The target is a bacterial KTSC domain-containing protein.

Target sequence: MTIEWINVRSSAIRKIGYDSSSSRMYIDFEDSDPYYTYCGVPQDVFSAFVTAQSVGSHYHQYIKDRYDC

Starting nanobody, numbered sequentially: QVQLVETGGGLVQAGGSLRLSCAASGRSLSGSALAWFRQAPGTEREFVALIIIKVVPQYADSVKGRFVISRDNDKNMAYLQMNSLKSEDTAIYYCGALLEISDNPLTAQEWYDYWGQGTQVTVSS

Predicted complex (target, then binder):
Amino acid sequence: MTIEWINVRSSAIRKIGYDSSSSRMYIDFEDSDPYYTYCGVPQDVFSAFVTAQSVGSHYHQYIKDRYDC
Amino acid sequence: QVQLVETGGGLVQAGGSLRLSCAASGRSLSGSALAWFRQAPGTEREFVALIIIKVVPQYADSVKGRFVISRDNDKNMAYLQMNSLKSEDTAIYYCGALLEISDNPLTAQEWYDYWGQGTQVTVSS
């Protein structure tokens, strides 16, 4: 299990992590420890998320409540 | 602060290969976006490739299938493997780093925080 973390310039999200071997994604929200875990996240969904014009808006539109473990 | 140093440039015949390296110092670039741009005489610096994590590389259309970007976070390095080189690949290649991804296009040079001084790649026919 190897989580690769990406630093994010956002008011709501500090870091996003991904483990491609398990299709698990992790979000470290501002003022929230530990990070939240999401399951069954395909690589192309993760890629679209971290390359979105707004990471915060993308989360609310496409990620939130869709990949709960 | 962060310093980036490119190496591996040189003269190569068309159809050949080169591997560029970008060594970073000053801080770990793990979690940052790393990119290669290039500039030929009389042109603007153009995007070549970027990598956010190992599974999320992106390439300019002109280099897809020929160039491979990679990174080694433990060594604080980025690499560009350039295969099937063409004369139009002749340029100075620059390594860039963006410490935190944001709302701006990662293919636009103005959003990167740090740049190396560049390494010359010359492809002869």
């Amino acid at each position: 299990m190897t989580i690769e973390w990406i630093n994010v310039r956002s008011s709501a999200i500090r870091k996003i992590g991904y483990d491609s071997s398990s299709s698990r994604m992790y979000i470290d929200f501002e003022d929230s420890d530990p990070y939240y875990t999401y399951c069954g996240v395909p690589q192309d969904v993760f890629s679209a998320f971290v390359t979105a014009q707004s990471v915060g808006s993308h989360y609310h539109q496409y990620i939130k409540d869709r990949y709960d473990c | 602060q962060v310093q980036l140093v490119e190496t591996g440039g040189g003269l190569v015949q068309a159809g050949g290969s080169l591997r560029l390296s970008c060594a970073a110092s000053g801080r770990s670039l793990s979690g940052s976006a790393l990119a290669w741009f290039r500039q030929a005489p009389g042109t603007e610096r153009e995007f070549v490739a970027l990598i956010i994590i190992k599974v999320v590389p992106q390439y300019a259309d002109s280099v897809k299938g020929r160039f491979v970007i990679s990174r080694d976070n433990d060594k604080n390095m980025a690499y560009l493997q350039m295969n099937s080189l063409k004369s139009e690949d002749t340029a100075i290649y620059y390594c860039g780093a963006l410490l935190e991804i944001s709302d701006n296009p990662l293919t636009a040079q103005e959003w990167y925080d740090y740049w190396g001084q560049g390494t010359q790649v010359t492809v002869s026919s």

All structures and binding outcomes here are computed predictions, not measurements.

## Variant 1

Q: How does the binder fare with S32G/K54R/L99R, one edit in each CDR?

A: It ranks worse, so the starting sequence remains the working design. Binder Lys54 originally packs against target Glu4 and hydrogen-bonds to it through the backbone, while Ser32 and Leu99 graze target Asn7. The variant cannot be placed reliably, and no single edit can be blamed.

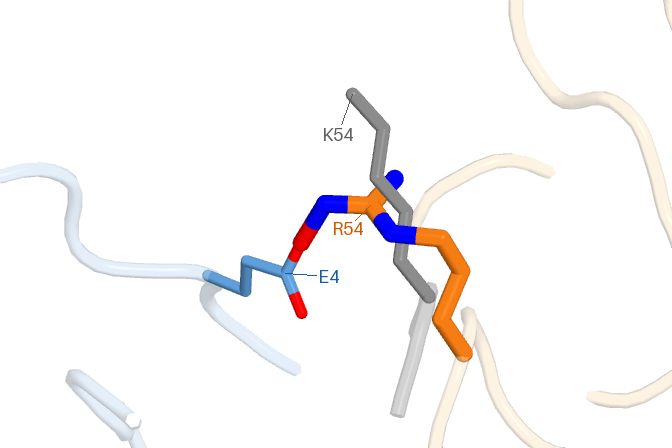
K54R beside target Glu4, with the old side chain gray, the new one orange and the target blue. Dashes in these pictures mark polar contacts in a single prediction; only those that persist from model to model count as bonds in the text.

## Variant 2

Q: What does N104Q do in CDR3?

A: Predicted affinity increases, and the edit is kept. Neither amide contacts the target steadily, so the benefit may be indirect. Binder Gly31 gains a hydrogen bond to target Asn7 and Ile52 meets target Val50, though Ile53 leaves target Ile6.

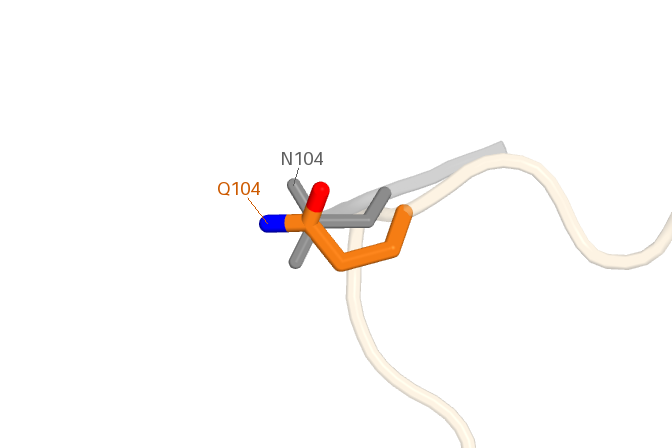
N104Q, with no target residue close enough to draw.

## Variant 3

Q: What follows from V56M/I101N, in CDR2 and CDR3?

A: The pair ranks far worse and is dropped. In the working design, Val56 rests on target Phe46 and Ser47. Binder Ile101 nestles among target Ile6, Val8 and Val50, pairing its backbone with Asn7 and Arg9. A polar amide probably suits that hydrophobic patch poorly, but the variant has no dependable pose and Met56 may contribute.

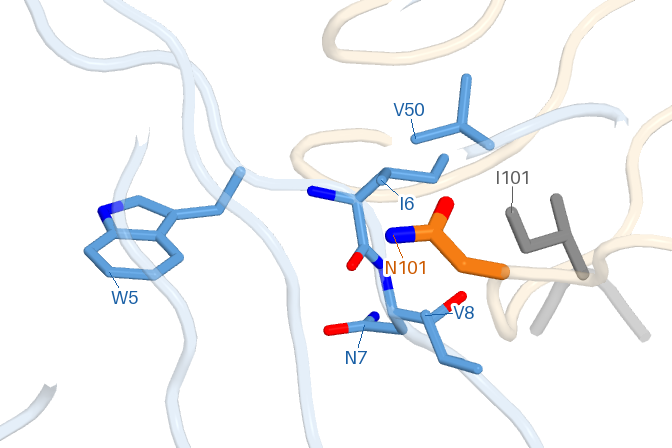
I101N overlaid on the earlier pose, near target Trp5, Ile6, Asn7, Val8 and Val50.

## Variant 4

Q: How does S28T in CDR1 compare?

A: It underperforms in silico, so Ser28 stays. Neither residue touches the target consistently, and the contacts do not explain the result.

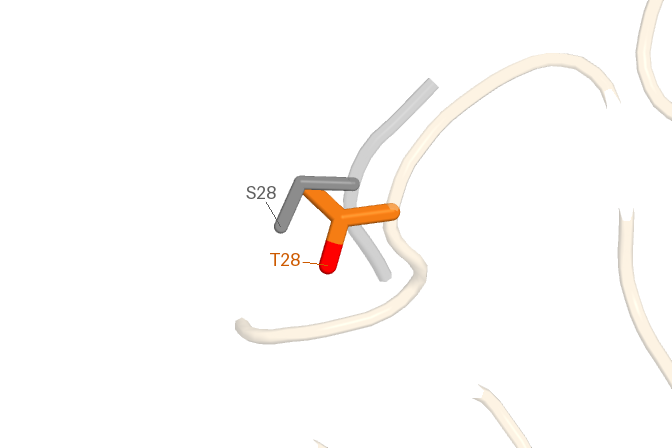
S28T, with no target residue in drawing range.

## Variant 5

Q: What is the effect of I53Y/Q58H/I101K/D103Y, across CDR2 and CDR3?

A: Predicted affinity decreases sharply, and the set is discarded. Beforehand, binder Ile53 lies against target Glu4, Tyr18 and Phe46, while Gln58 and Asp103 make only light contact. Afterward, no trustworthy pose emerges. Placing charged Lys101 in a hydrophobic patch is one plausible cause.

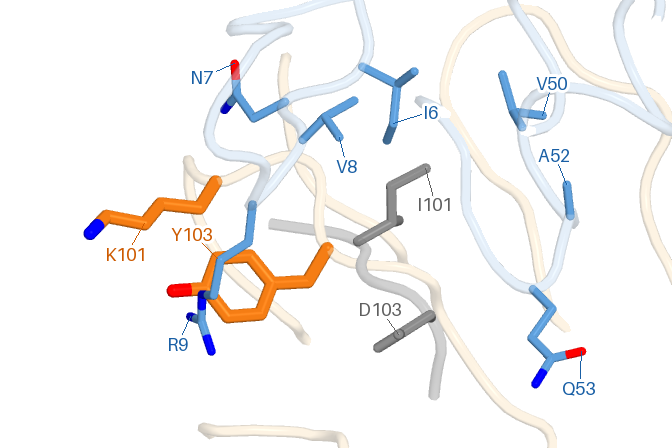
I101K/D103Y overlaid on the earlier pose, with target residues including Ile6, Val8, Val50 and Gln53.

## Variant 6

Q: Is S32D in CDR1 expected to help or hurt?

A: It is expected to hurt badly and is rejected. Binder Ser32 only brushes target Ile6 and Asn7, yet aspartate leaves the binding mode uncertain. A carboxylate may be costly where the nearby target strand limits its access to water.

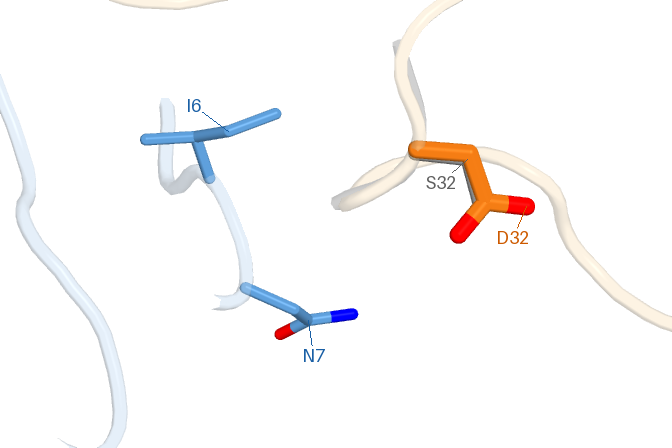
S32D overlaid on the earlier pose, beside target Ile6 and Asn7.

## Variant 7

Q: Where does G31S/I53V/V55S/I101Y, spanning all three CDRs, rank?

A: It ranks far worse, leaving the working design unchanged. Binder Gly31 had paired its backbone with target Asn7, and binder Val55 had leaned on target Tyr18 and Gln43. With no reliable new pose, lost packing at 53 and 55 or crowding by Tyr101 are only possibilities.

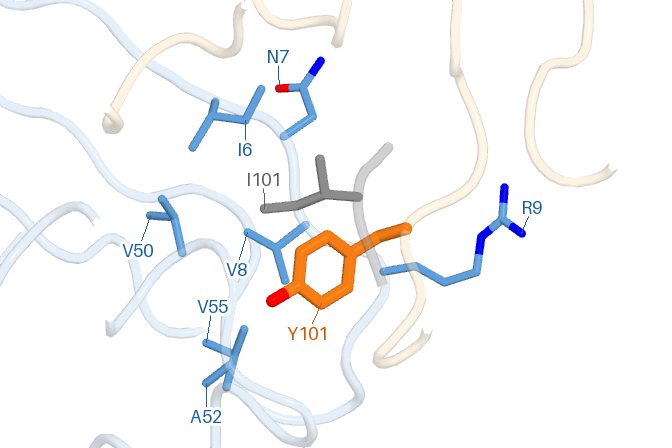
I101Y overlaid on the earlier pose, among target residues including Ile6, Val8, Val50 and Val55.

## Variant 8

Q: What happens with S102D in CDR3?

A: Predicted affinity decreases, and the edit is dropped. Binder Ser102 skims target Arg9 and Ala52, whereas aspartate packs against Arg9 and forms a salt bridge. That bridge may not repay the cost of shedding water, especially near the binder's acidic Glu100 and Asp103.

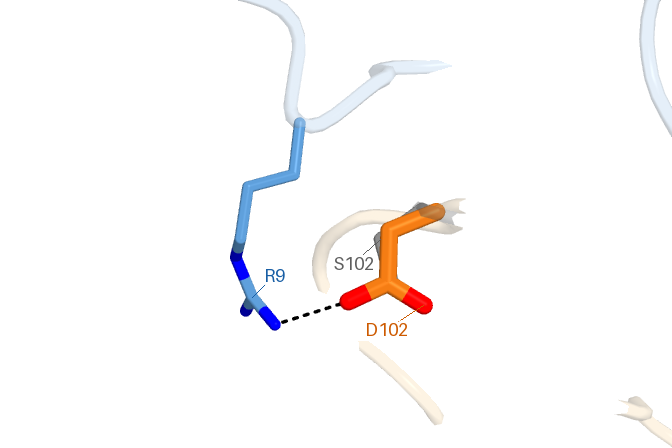
S102D beside target Arg9.

## Variant 9

Q: How does CDR3 respond to E100G/S102G?

A: The variant outperforms in silico and becomes the working design. Binder Glu100 gives up its salt bridge to target Arg9 and most of its packing along Asn7 to Arg9. In exchange, Gly102 forms a backbone hydrogen bond with target Val55, which binder Ile101 now also contacts. Glycine's flexibility may let the loop settle differently, although neither edit is tested alone.

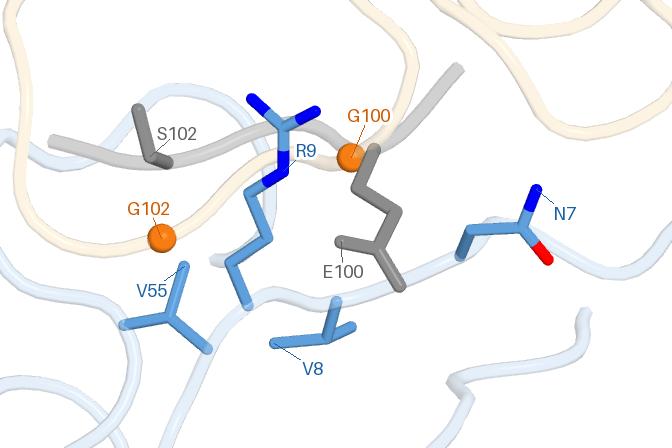
E100G/S102G with target Asn7, Val8, Arg9 and Val55.

## Variant 10

Q: What does K54T bring to CDR2?

A: It is predicted to be advantageous and is carried forward. By now binder Lys54 scarcely reaches target Glu4. Threonine hydrogen-bonds to that residue through both backbone and side chain, suggesting that a short hydroxyl group fits better than a long, flexible cation.

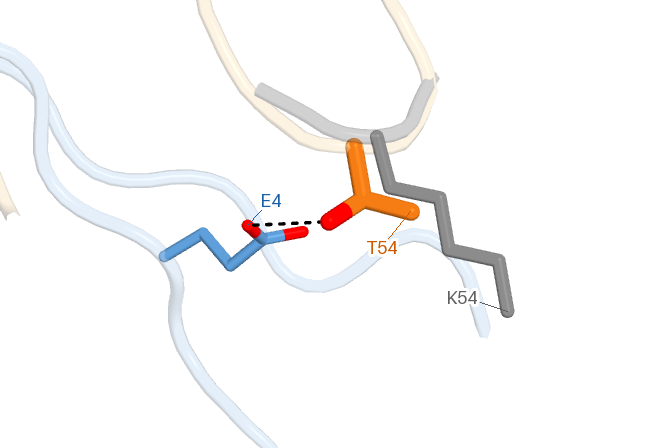
K54T beside target Glu4.

## Variant 11

Q: How does G100D in CDR3 turn out?

A: It ranks far worse, so Gly100 stays. Aspartate presses on target Asn7, Val8 and Arg9, which glycine only grazes, but forms no salt bridge. Binder Leu99 loses its backbone hydrogen bond to target Asn7, and Ile101 leaves target Val55. The added side chain seems to displace its neighbors.

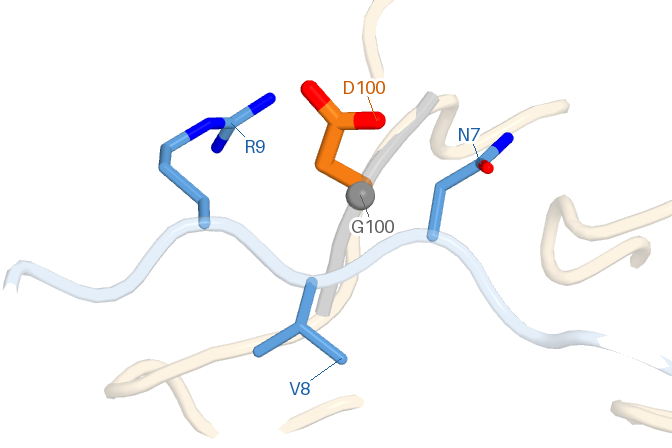
G100D alongside target Asn7, Val8 and Arg9.

## Variant 12

Q: What comes of replacing two isoleucines through I53F/I101Q?

A: The pair is predicted to be very damaging and is set aside. Binder Ile53 had contacted target Glu4, Tyr18 and Phe46, and Ile101 had filled the hydrophobic patch. The variant docks uncertainly, perhaps because of extra bulk at 53, polarity at 101, or both.

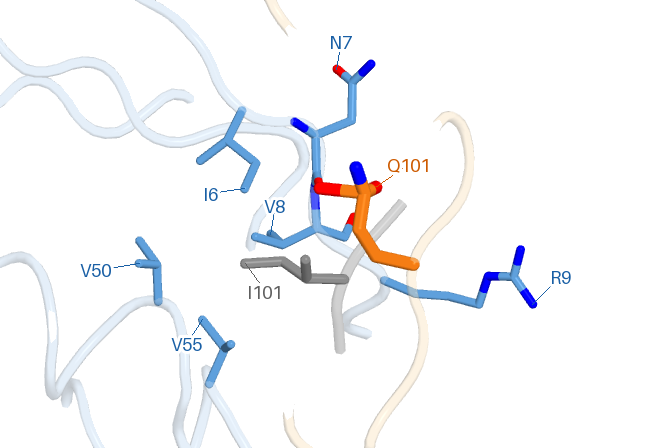
I101Q with target Ile6, Asn7, Val8, Arg9, Val50 and Val55.

## Variant 13

Q: How does A33V in CDR1 fare?

A: It ranks better and joins the working design. Both residues only brush target Ile6, so the larger side chain may act by shifting the loops. Binder Gln58 meets target Thr51, and Gly102 regains a backbone bond to target Val55 that had lapsed with K54T. Binder Val55 loses target Tyr18 and Ser20.

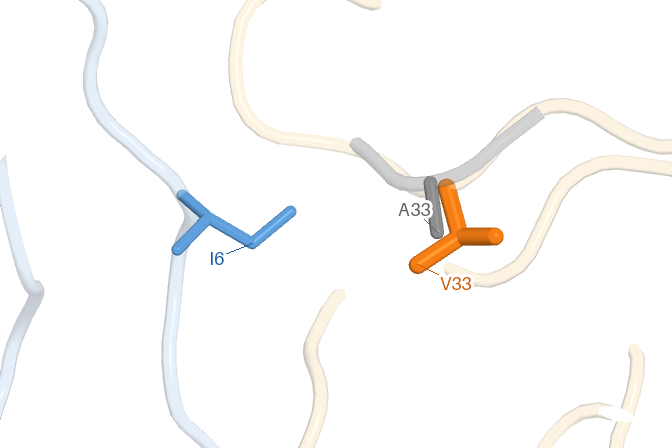
A33V near target Ile6.

## Variant 14

Q: What is predicted for V56Q in CDR2?

A: Predicted affinity decreases steeply, so Val56 stays. Valine lies against Phe46 and Ser47 on a target helix. Glutamine hydrogen-bonds to Ser47 but loses Phe46, suggesting that nonpolar contact with the phenylalanine is worth more than the new bond.

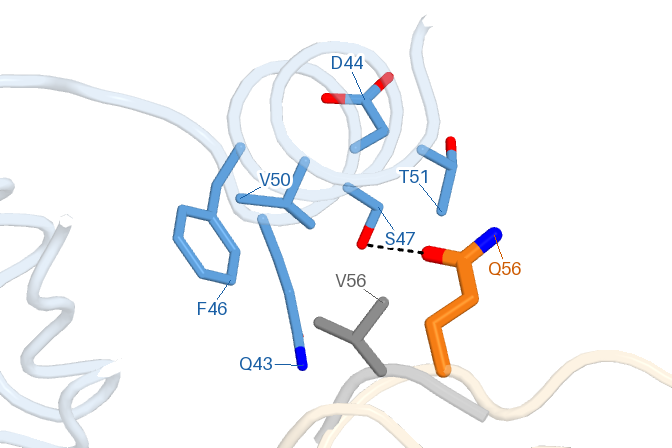
V56Q facing target residues including Phe46, Ser47 and Val50.

## Variant 15

Q: Where does V55I/D103T/P105I, in CDR2 and CDR3, land?

A: It outperforms in silico, and all three edits are kept. Binder Ile55 retains target Gln43 and reaches Tyr18, while Ile105 packs against target Gln53, which proline only skimmed. Binder Gln104 gains hydrogen bonds to the target backbone at Ala52 and Gln53. Together these gains may outweigh the loss of Asp103's hydrogen bond to target Ser54.

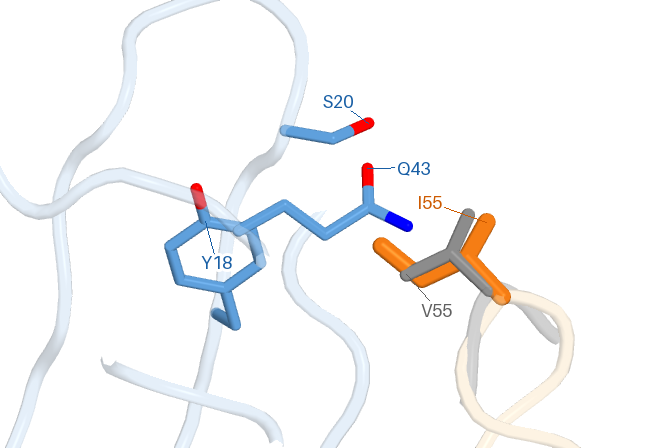
V55I with target Tyr18, Ser20 and Gln43.

## Variant 16

Q: What does I101S/G102S/I105L do within CDR3?

A: It underperforms heavily in silico and is discarded. Binder Ser101 keeps the backbone bond to target Arg9 but loses the one to Asn7, along with all of isoleucine's hydrophobic packing. Ser102 trades the bond to target Val55 for contact with Arg9, and Leu105 lets go of target Gln53. The emptied patch is a likely cause, though not an isolated one.

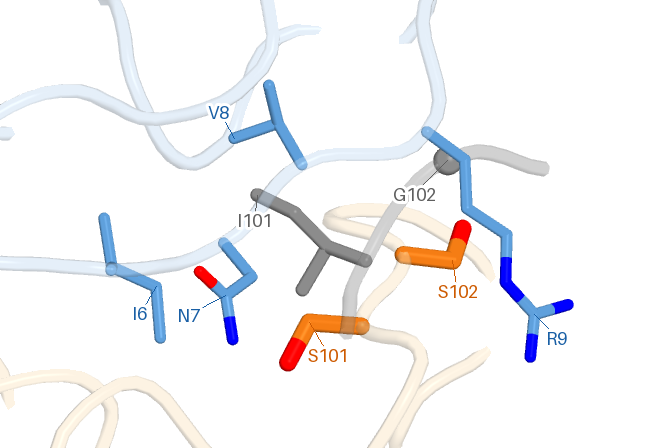
I101S/G102S near target Ile6, Asn7, Val8 and Arg9, with the old binder overlaid on the new pose.

## Variant 17

Q: How does S30R/S32T/P57T/T103D, spread over the three CDRs, compare?

A: Predicted affinity increases, and the set is adopted. Binder Asp103 restores the hydrogen bond to target Ser54 that threonine lacks. Arg30 and Thr32 touch the target as lightly as the serines did, and position 57 still has no stable contact. Elsewhere, binder Thr54 gains packing with target Glu4 and Val56 with target Val50. No one edit can take the credit.

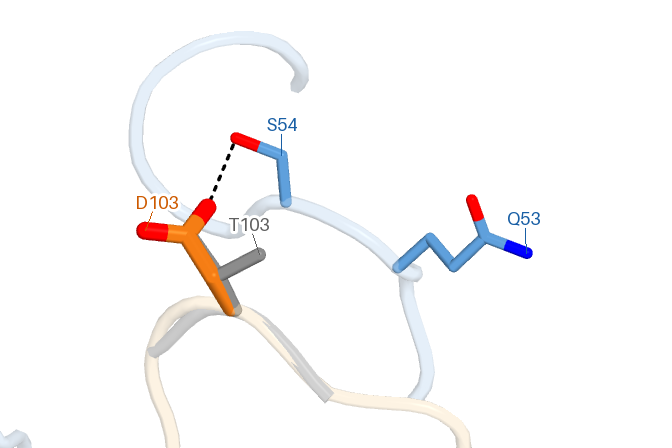
T103D beside target Gln53 and Ser54.

## What the target wants

Variant 17 is the best design overall and ranks far better than the start. It carries S30R/S32T/A33V/K54T/V55I/P57T/E100G/S102G/N104Q/P105I.

Final sequence: QVQLVETGGGLVQAGGSLRLSCAASGRSLRGTVLAWFRQAPGTEREFVALIIITIVTQYADSVKGRFVISRDNDKNMAYLQMNSLKSEDTAIYYCGALLGIGDQILTAQEWYDYWGQGTQVTVSS

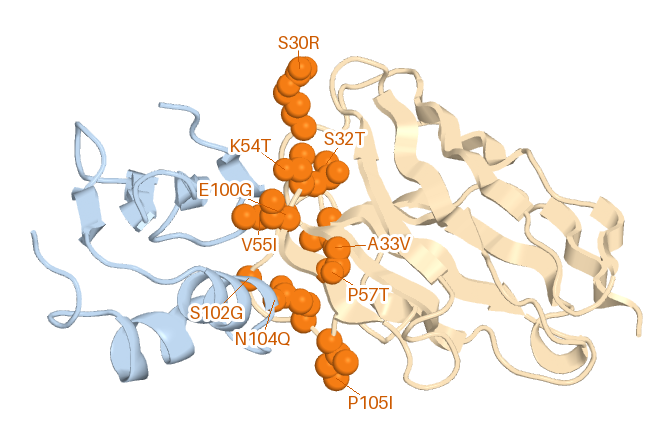
The final complex, with the target pale blue, the binder pale orange and side chains that differ from the start as orange spheres.

The predictions favor a binder that combines hydrophobic packing with backbone hydrogen bonds. In CDR3, Ile101 covers target Ile6, Val8, Val50 and Val55 while pairing with Asn7 and Arg9. It is best flanked by glycines, followed by hydrogen-bonding Asp103 and Gln104 and aliphatic Ile105 along target Ala52 to Ser54.

In CDR2, they favor branched nonpolar side chains at 52, 53, 55 and 56, facing target Ile6, Tyr18, Phe46 and Val50, with threonine at 54 for target Glu4. In CDR1, Gly31 holds target Asn7 through its backbone.

They disfavor aspartate at binder positions 32, 100 and 102, glutamine at 56 and threonine at 28. Every variant replacing Ile101 also ranks far worse, although each carries other edits. A new salt bridge or hydrogen bond is not by itself enough to raise predicted affinity.